# An antibody Fv against an HTH LytTR-type domain

The target is the HTH LytTR-type domain-containing protein from Paenibacillus sp. 598K: MHFLAVTLDAEGKSGIINVKVSDVTHLESDSPTMVAVHTSDRKYFVMGSIKYFTGVLEASGYEFFLSDKGTLVNLNYVIRVDTGLMILHLSNGKKTYYSRNKKDQLLSTLSLRGI

The starting Fv, numbered sequentially along each chain, is: VH: QVQLPESGPRLVKPSETLSLTCSVSGELIKNKFLFYTWIRQHPGKGLEWIGNIKLTGFTVYSPSLKTRLTISIDTSKNQFYLRLNSATAADTAVYYCARDYPAQVGSLLIFIPMDVWGQGTTVTVSS VL: DIVMTQSPLSLPVTPGEPASISCRSSQSVTDSNGNSYLDWYLQKPGQSPQLLIYLVSKRFSGVPDRFSGSGSGTYFTLKISRVEAEDVGVYYCMQNFQVPYTFGQGTKVEIK

Here is the predicted structure of the unmutated complex.
């Protein structure tokens, strides 16, 4: 079990909060040096890049997927895929998007190819 | 031809742990993003969704049960499990397992919720 | 949690006549594309529940065309155009828009 050390604000003024990686629905680029960390309840911030966290989370054995250049999605929260609008519907009722060139890899990873 | 028989003790004493097994036959637990689900039905009452699990071990629990509930999976045995700690009379129910299965409707890829159900097993919590 | 409310809770019917069951959700079960994640199940006496309809109106495999679903927003209806004896049991609506998935209270359909 792993945690991310995050803050409530992008300026780092709210102190350190530990968030379970399994509670993270997706990571989203906020700036060149800051990543938004989304859970079902709220949004947090951590210094770094989507590229850095893609490597970290894959090496740690988590099921995150780089859905576009600025978004890393926890596939465990994906319950439906819209291939016409490139939407990932999440189990908390929220949504995120994936880029068109990621469609085939996404569907293969979810074992949804050829349905 | 997919079948999901439930098994486990029919009588559980108050404060003890309710433990059930769902055995999957007619398919292997291979798709790590399929959901296997527990549902229960109280005597003379309706259905309550308990929670689900993916092959990855990722679980989602009903908030009302979350503090007492563990769902787990053993792919080598093609089984998934329900554990409910600190049982009370309110946990007396028929327990079902079910699966969600992927389908395409237009451009939408969904999981058809609970397209196959087990036969159910009755658990009574009584001294 | 999304609360699902069914009406009526008991529905005595005469074979050959139509039947209608309503289901109301406490909040929207519709995604941004207009798809509503509202399903109907039937539990026949002594059996496990079985899926009848998903996505409001899509009949599951093997379900006779006398069953139809409709609705939008927070209000949904299951209709049986001509009730047959094999249609008795308890009907449940369920939302799978978001977890926890939630069922209506059930509607018991029986021959009078």
């Amino acid at each position: 079990m792993h945690f991310l050390a995050v803050t409530l604000d992008a300026e780092g003024k709210s102190g350190i909060i530990n968030v379970k990686v399994s509670d993270v629905t997706h990571l989203e680029s906020d700036s060149p040096t800051m990543v938004a960390v989304h859970t079902s309840d709220r949004k947090y911030f951590v210094m770094g890049s989507i590229k850095y966290f893609t490597g970290v989370l894959e090496a740690s054995g988590y099921e995150f997927f780089l859905s576009d250049k600025g978004t890393l999605v926890n596939l465990n929260y994906v319950i439906r895929v819209d291939t016409g609008l490139m939407i990932l519907h999440l189990s908390n009722g929220k949504k995120t998007y994936y880029s068109r060139n990621k469609k085939d890899q996404l569907l293969s990873t979810l074992s949804l190819r050829g349905i | 031809q997919v079948q999901l028989p439930e098994s486990g003790p029919r009588l559980v004493k108050p404060s003890e742990t309710l433990s059930l097994t769902c055995s999957v036959s007619g398919e292997l637990i291979k798709n790590k993003f399929l959901f296997y689900t527990w549902i229960r039905q109280h005597p003379g009452k309706g259905l309550e969704w308990i929670g689900n699990i993916k092959l990855t071990g990722f679980t989602v629990y009903s908030p009302s049960l979350k503090t007492r509930l563990t769902i787990s999976i053993d792919t080598s045995k093609n089984q998934f499990y329900l554990r409910l700690n600190s049982a009370t009379a309110a946990d007396t129910a028929v327990y079902y397992c079910a699966r969600d299965y992927p389908a395409q409707v237009g451009s939408l890829l969904i999981f058809i919720p609970m397209d196959v159900w087990g036969q159910g097993t009755t658990v009574t919590v009584s001294s | 949690d999304i609360v699902m409310t069914q009406s009526p809770l008991s529905l005595p019917v005469t074979p050959g006549e139509p039947a209608s069951i309503s289901c109301r959700s406490s909040q929207s079960v519709t995604d941004s594309n207009g798809n509503s994640y509202l399903d109907w199940y039937l539990q026949k006496p002594g059996q496990s529940p079985q899926l009848l309809i998903y996505l409001v109106s899509k009949r599951f495999s093997g379900v006779p065309d006398r069953f139809s679903g409709s609705g939008s927003g927070t209000y949904f209806t299951l209709k049986i155009s001509r009730v047959e004896a094999e249609d008795v049991g308890v009907y449940y609506c369920m939302q799978n828009f978001q977890v926890p998935y939630t069922f209506g209270q059930g509607t018991k359909v029986e021959i009078k």

All structures and changes in binding here are a computer model's predictions, not measurements.

## The loops facing Arg80, Ser91 and Asn76

Trial 1 pairs heavy-chain N31F (CDR-H1) with I110G (CDR-H3) and is predicted to impair binding severely. Asn31 rests against target Ser111 and Ile110 against target Arg80, whereas their replacements only graze these residues. A light-chain backbone hydrogen bond to Arg80 also disappears. Glycine may leave Arg80 poorly supported, but either edit could be responsible.

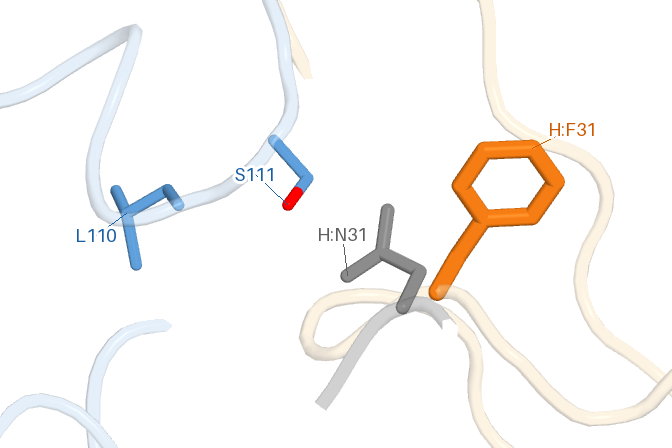
Heavy-chain N31F near target Leu110 and Ser111, with the old side chain gray, the new one orange and target residues blue. Throughout, dashed lines are the polar contacts of just the one model drawn; the text counts only contacts that most of the models share.

Light-chain V99T, in CDR-L3, leaves predicted binding essentially unchanged in trial 2 and is not kept. Threonine loses valine's packing against target Ser91 but retains the hydrogen bond between their backbones, which may matter more.

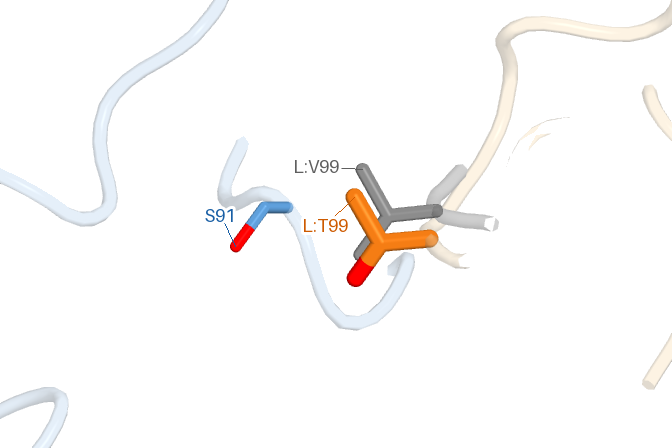
Light-chain V99T beside target Ser91.

With heavy-chain K54L and F58L, both in CDR-H2, trial 3 is far less likely to bind, by the model. In the parent, the best design so far, Lys54 hydrogen-bonds to the backbone of target Leu75 and Asn76, while Phe58 lies against Asn76 and Tyr77. Leucine offers neither a side-chain donor nor a flat ring, and the variant cannot be placed reliably.

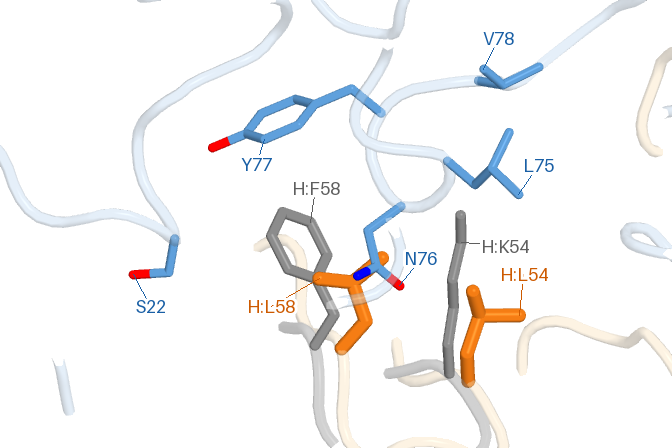
Heavy-chain K54L and F58L, overlaid on the parent's pose, near target Leu75, Asn76 and Tyr77.

Trial 4 combines light-chain N33K (CDR-L1) and Y101D (CDR-L3) for about the same predicted binding, so the parent stays. Lys33 turns a hydrogen bond with target Asp82 into a salt bridge and still touches Leu85. Asp101 gives up tyrosine's faint contact with target Ile79. The edits may be neutral or may cancel.

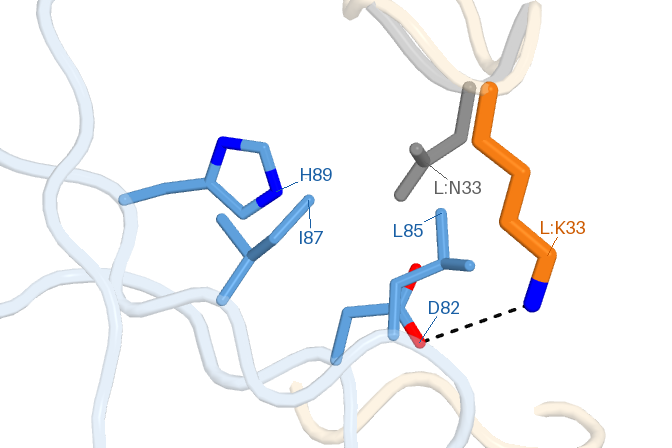
Light-chain N33K near target Asp82 and Leu85.

## CDR-H3 and its neighbours

In trial 5, heavy-chain S107D makes no real difference to predicted binding and is set aside. This CDR-H3 residue trades a hydrogen bond to target Asp82 for packing against Gly84. Its backbone bonding to target Thr83 survives, which probably explains the tolerance.

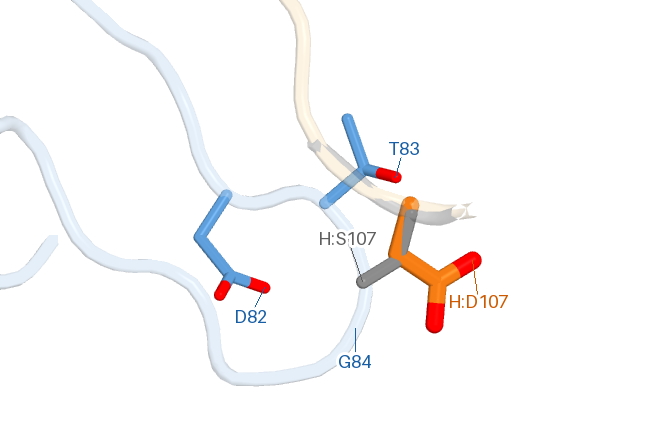
Heavy-chain S107D beside target Asp82, Thr83 and Gly84.

Next door, heavy-chain L108G makes trial 6 a much poorer predicted binder. Leu108 covers target Asp82, and with glycine the model finds no dependable arrangement of the complex. Removing the side chain probably both costs packing and loosens the loop.

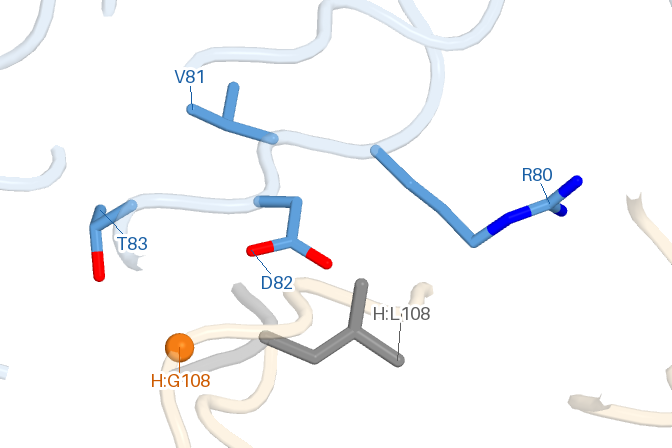
Heavy-chain L108G, overlaid on the parent's pose, near target Arg80 to Thr83.

Trial 7, heavy-chain P102D with light-chain N33S, is predicted to impair binding greatly. In the parent, Pro102 of CDR-H3 meets target Ile115, and Asn33 reaches Asp82 and Leu85. The variant's placement is uncertain. Putting a charge beside a hydrophobic residue and shortening a hydrogen-bond partner are both plausible causes.

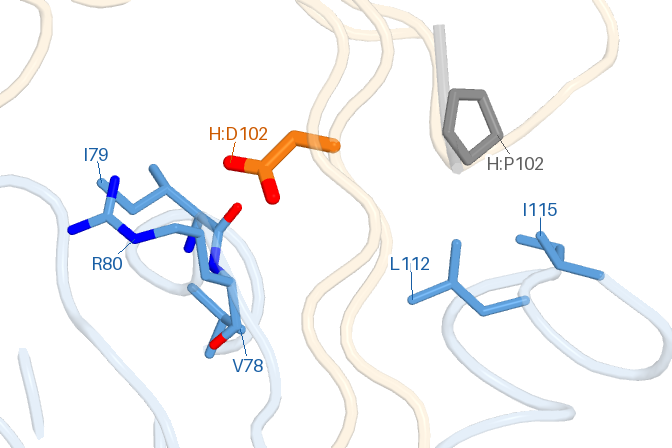
Heavy-chain P102D, overlaid on the parent's pose, near target Leu112 and Ile115.

Heavy-chain L108V and light-chain Y37W (CDR-L1) make trial 8 less likely to bind, by the model. Val108 still touches target Asp82. Trp37 stays against target Arg80 but loses tyrosine's hydrogen bond, and heavy-chain Ser107 loses its bond to Asp82. The two edits' effects cannot be separated.

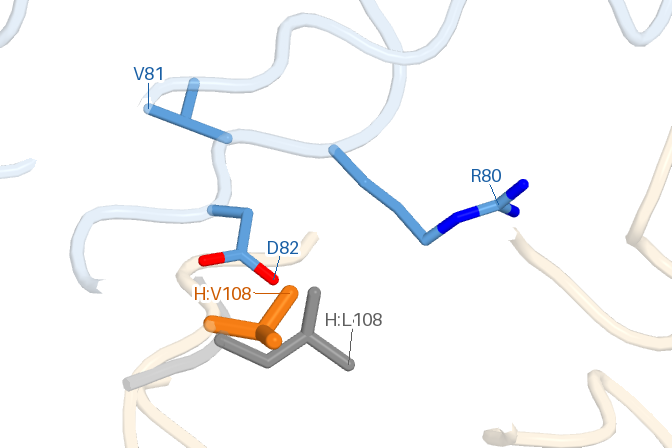
Heavy-chain L108V near target Arg80, Val81 and Asp82.

Trial 9 introduces heavy-chain L109W, which is predicted to improve binding and enters the parent. Like leucine, tryptophan bonds through its backbone to target Val81 and nestles against Val81, Leu107 and Leu112. Its contact with Thr83 lapses, as do those of heavy-chain Ser107 with Asp82 and Phe111 with Leu112. The larger ring may fill this hydrophobic patch better, though the contacts alone do not show why it helps.

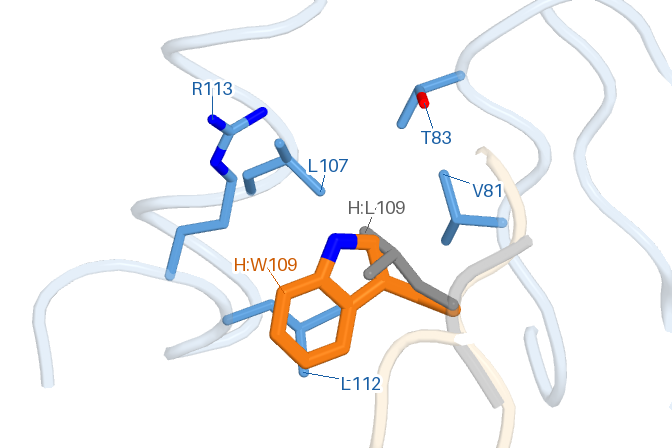
Heavy-chain L109W among target Val81, Thr83, Leu107 and Leu112.

Heavy-chain N31R with light-chain S32D gives a better predicted binder in trial 10, and both are carried forward. In CDR-L1, Asp32 replaces serine's hydrogen bond to target Lys95 with a salt bridge. Arg31, like the asparagine in this parent, hardly reaches the target. Light-chain Tyr37 loses its hydrogen bond to Arg80. Charge pairing is the likelier source of the gain, but neither edit is tested alone.

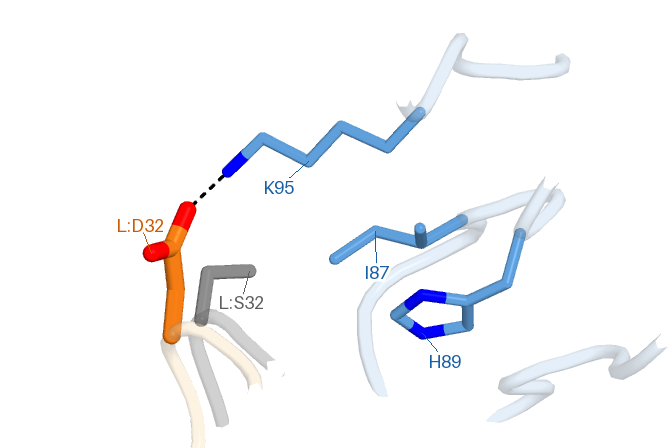
Light-chain S32D near target Ile87, His89 and Lys95.

In trial 11, heavy-chain L108P is predicted to impair binding. Proline still lies against target Asp82, and heavy-chain Ser107 regains its bond there, while light-chain Asp31 slips off target His89. These shifts give no clear explanation, but proline's rigid ring may suit the loop less well than leucine.

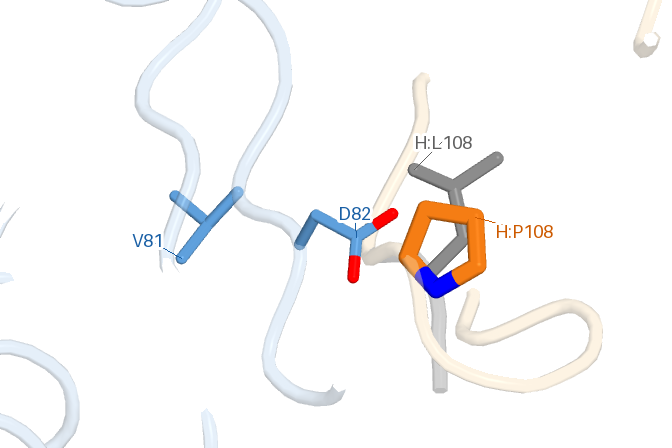
Heavy-chain L108P beside target Val81 and Asp82.

Trial 12 makes two CDR-H3 edits, heavy-chain L108Y and F111I, and is a poorer predicted binder. Tyr108 adds a hydrogen bond to target Asp82, but Ile111 only brushes target Ile79, where phenylalanine had packed. Light-chain Asn33 also leaves target Leu85. An extra hydrogen bond does not guarantee a better design.

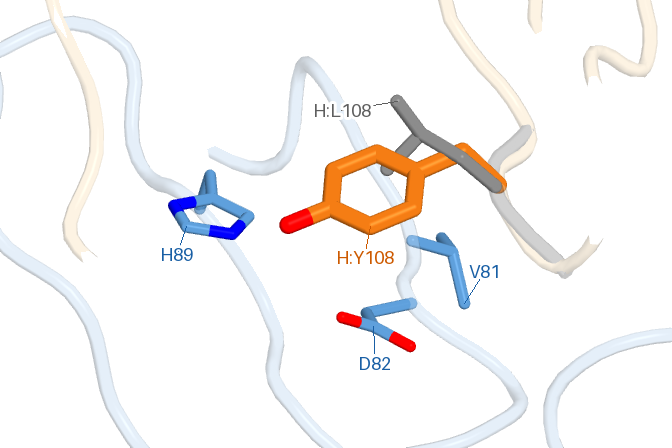
Heavy-chain L108Y near target Val81, Asp82 and His89.

By the model, heavy-chain I110H makes trial 13 less likely to bind. Both residues lie against target Arg80, so the contacts leave the drop unexplained. Isoleucine may suit the nonpolar stem of arginine better than a polar ring does.

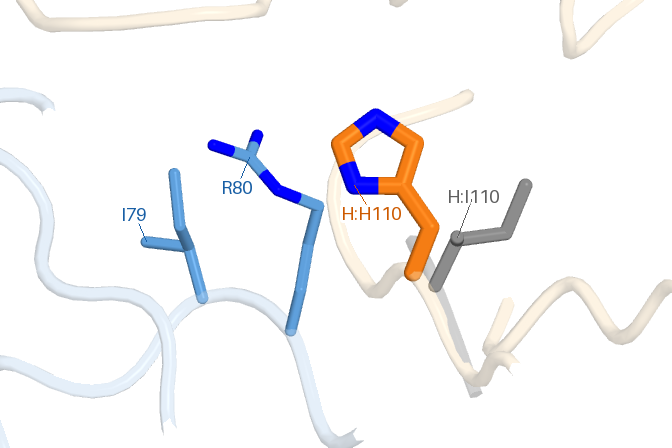
Heavy-chain I110H beside target Ile79 and Arg80.

## CDR-H2 and the surrounding loops

Trial 14 joins heavy-chain K54H to light-chain Y37E and is a far poorer predicted binder. In this parent, Lys54 only skims target Leu75 and Asn76, while Tyr37 rests on Arg80. Glutamate could in principle pair with that arginine, yet no reliable complex emerges. Losing either the tyrosine ring or lysine's reach might be the cause.

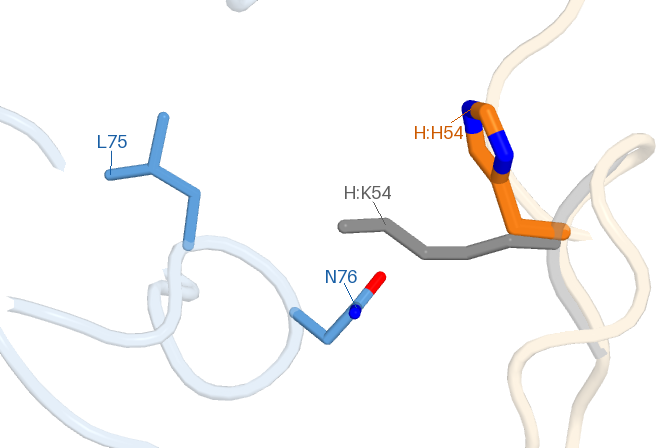
Heavy-chain K54H, overlaid on the parent's pose, near target Leu75 and Asn76.

Heavy-chain V60F and S107D together are predicted to improve binding in trial 15, and both join the parent. Val60, in CDR-H2, has no lasting target contact, whereas phenylalanine reaches Tyr77 and Ser91. Asp107 again keeps the backbone bonding to target Thr83 and adds Gly84. Since S107D alone was neutral, the new aromatic packing probably drives the gain, although that earlier trial had a different parent.

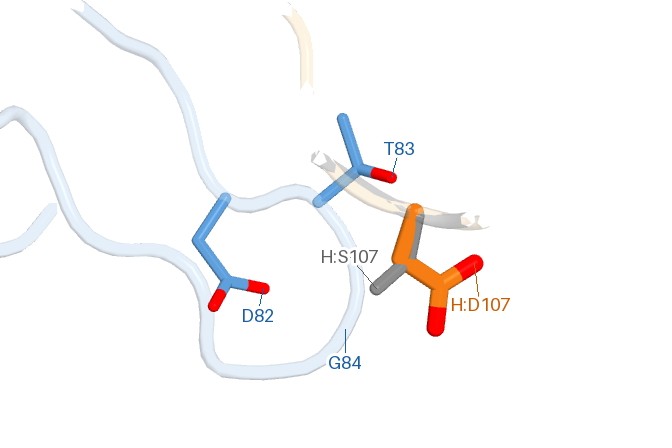
Heavy-chain S107D beside target Asp82, Thr83 and Gly84.

Predicted binding holds roughly level in trial 16, with heavy-chain D107N and light-chain Y37F, and neither is adopted. Asn107 reproduces aspartate's contacts with target Thr83 and Gly84, and Phe37 rests on Arg80 as tyrosine does. Apparently neither the charge at 107 nor the hydroxyl at 37 is essential.

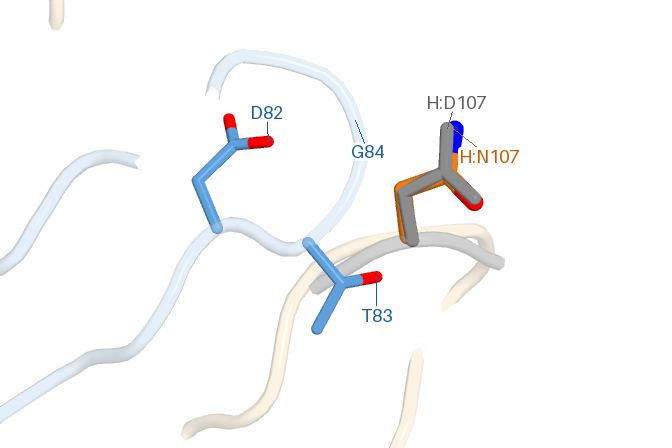
Heavy-chain D107N beside target Asp82, Thr83 and Gly84.

Trial 17, heavy-chain F33M (CDR-H1) with light-chain F97P (CDR-L3), is less likely to bind, by the model. Met33 keeps contact with target Leu110 and adds Leu112. Pro97 retains the backbone hydrogen bond to target Arg80 but loses phenylalanine's packing on Gly93. Losing either aromatic ring could account for the decline.

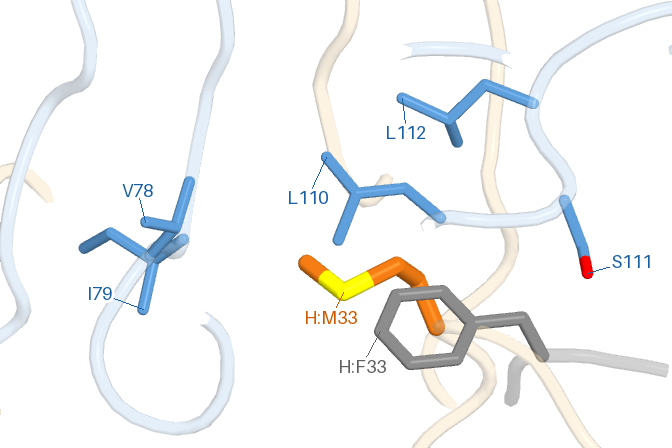
Heavy-chain F33M near target Leu110, Ser111 and Leu112.

## What the target wants from a binder

The best design comes from trial 15 and carries heavy-chain N31R, V60F, S107D and L109W with light-chain S32D. It is a far better predicted binder than the start, and its interface is modelled with confidence.

Its sequence is: VH: QVQLPESGPRLVKPSETLSLTCSVSGELIKRKFLFYTWIRQHPGKGLEWIGNIKLTGFTFYSPSLKTRLTISIDTSKNQFYLRLNSATAADTAVYYCARDYPAQVGDLWIFIPMDVWGQGTTVTVSS VL: DIVMTQSPLSLPVTPGEPASISCRSSQSVTDDNGNSYLDWYLQKPGQSPQLLIYLVSKRFSGVPDRFSGSGSGTYFTLKISRVEAEDVGVYYCMQNFQVPYTFGQGTKVEIK

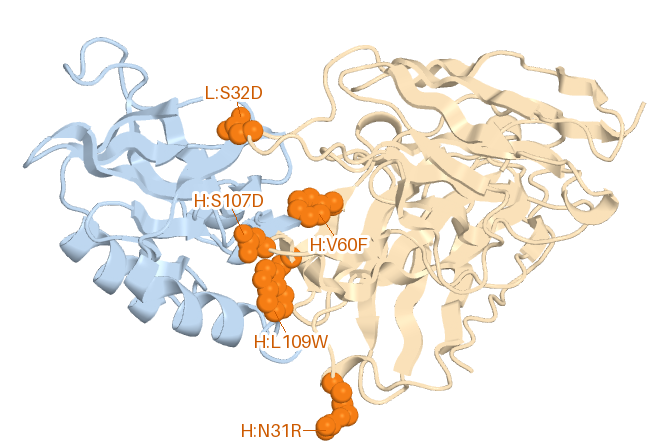
The final complex, with the target pale blue, the binder pale orange and side chains that differ from the start as orange spheres.

The predictions favor a CDR-H3 whose backbone bonds to target Val81 and Thr83. Tryptophan at heavy-chain 109 suits the hydrophobic patch around target Leu107 and Leu112. Leucine at 108, over Asp82, and isoleucine at 110, against Arg80, are preferred to every replacement tried, while 107 accepts serine, aspartate or asparagine.

Around this core, the model favors designs with aromatic rings at heavy-chain 58 and 60, by target Tyr77, and tyrosine or phenylalanine at light-chain 37, on Arg80. Aspartate at light-chain 32 complements target Lys95, and the CDR-L3 backbone bonds to Arg80 and Ser91. The side-chain preferences at these outer sites rest on paired edits, so they are less certain.

The predictions argue against glycine or proline at heavy-chain 108 and histidine at 110. More tentatively, they discourage replacing heavy-chain Phe33, Lys54, Pro102 or Phe111, or light-chain Phe97, and giving up close packing for a possible new polar bond.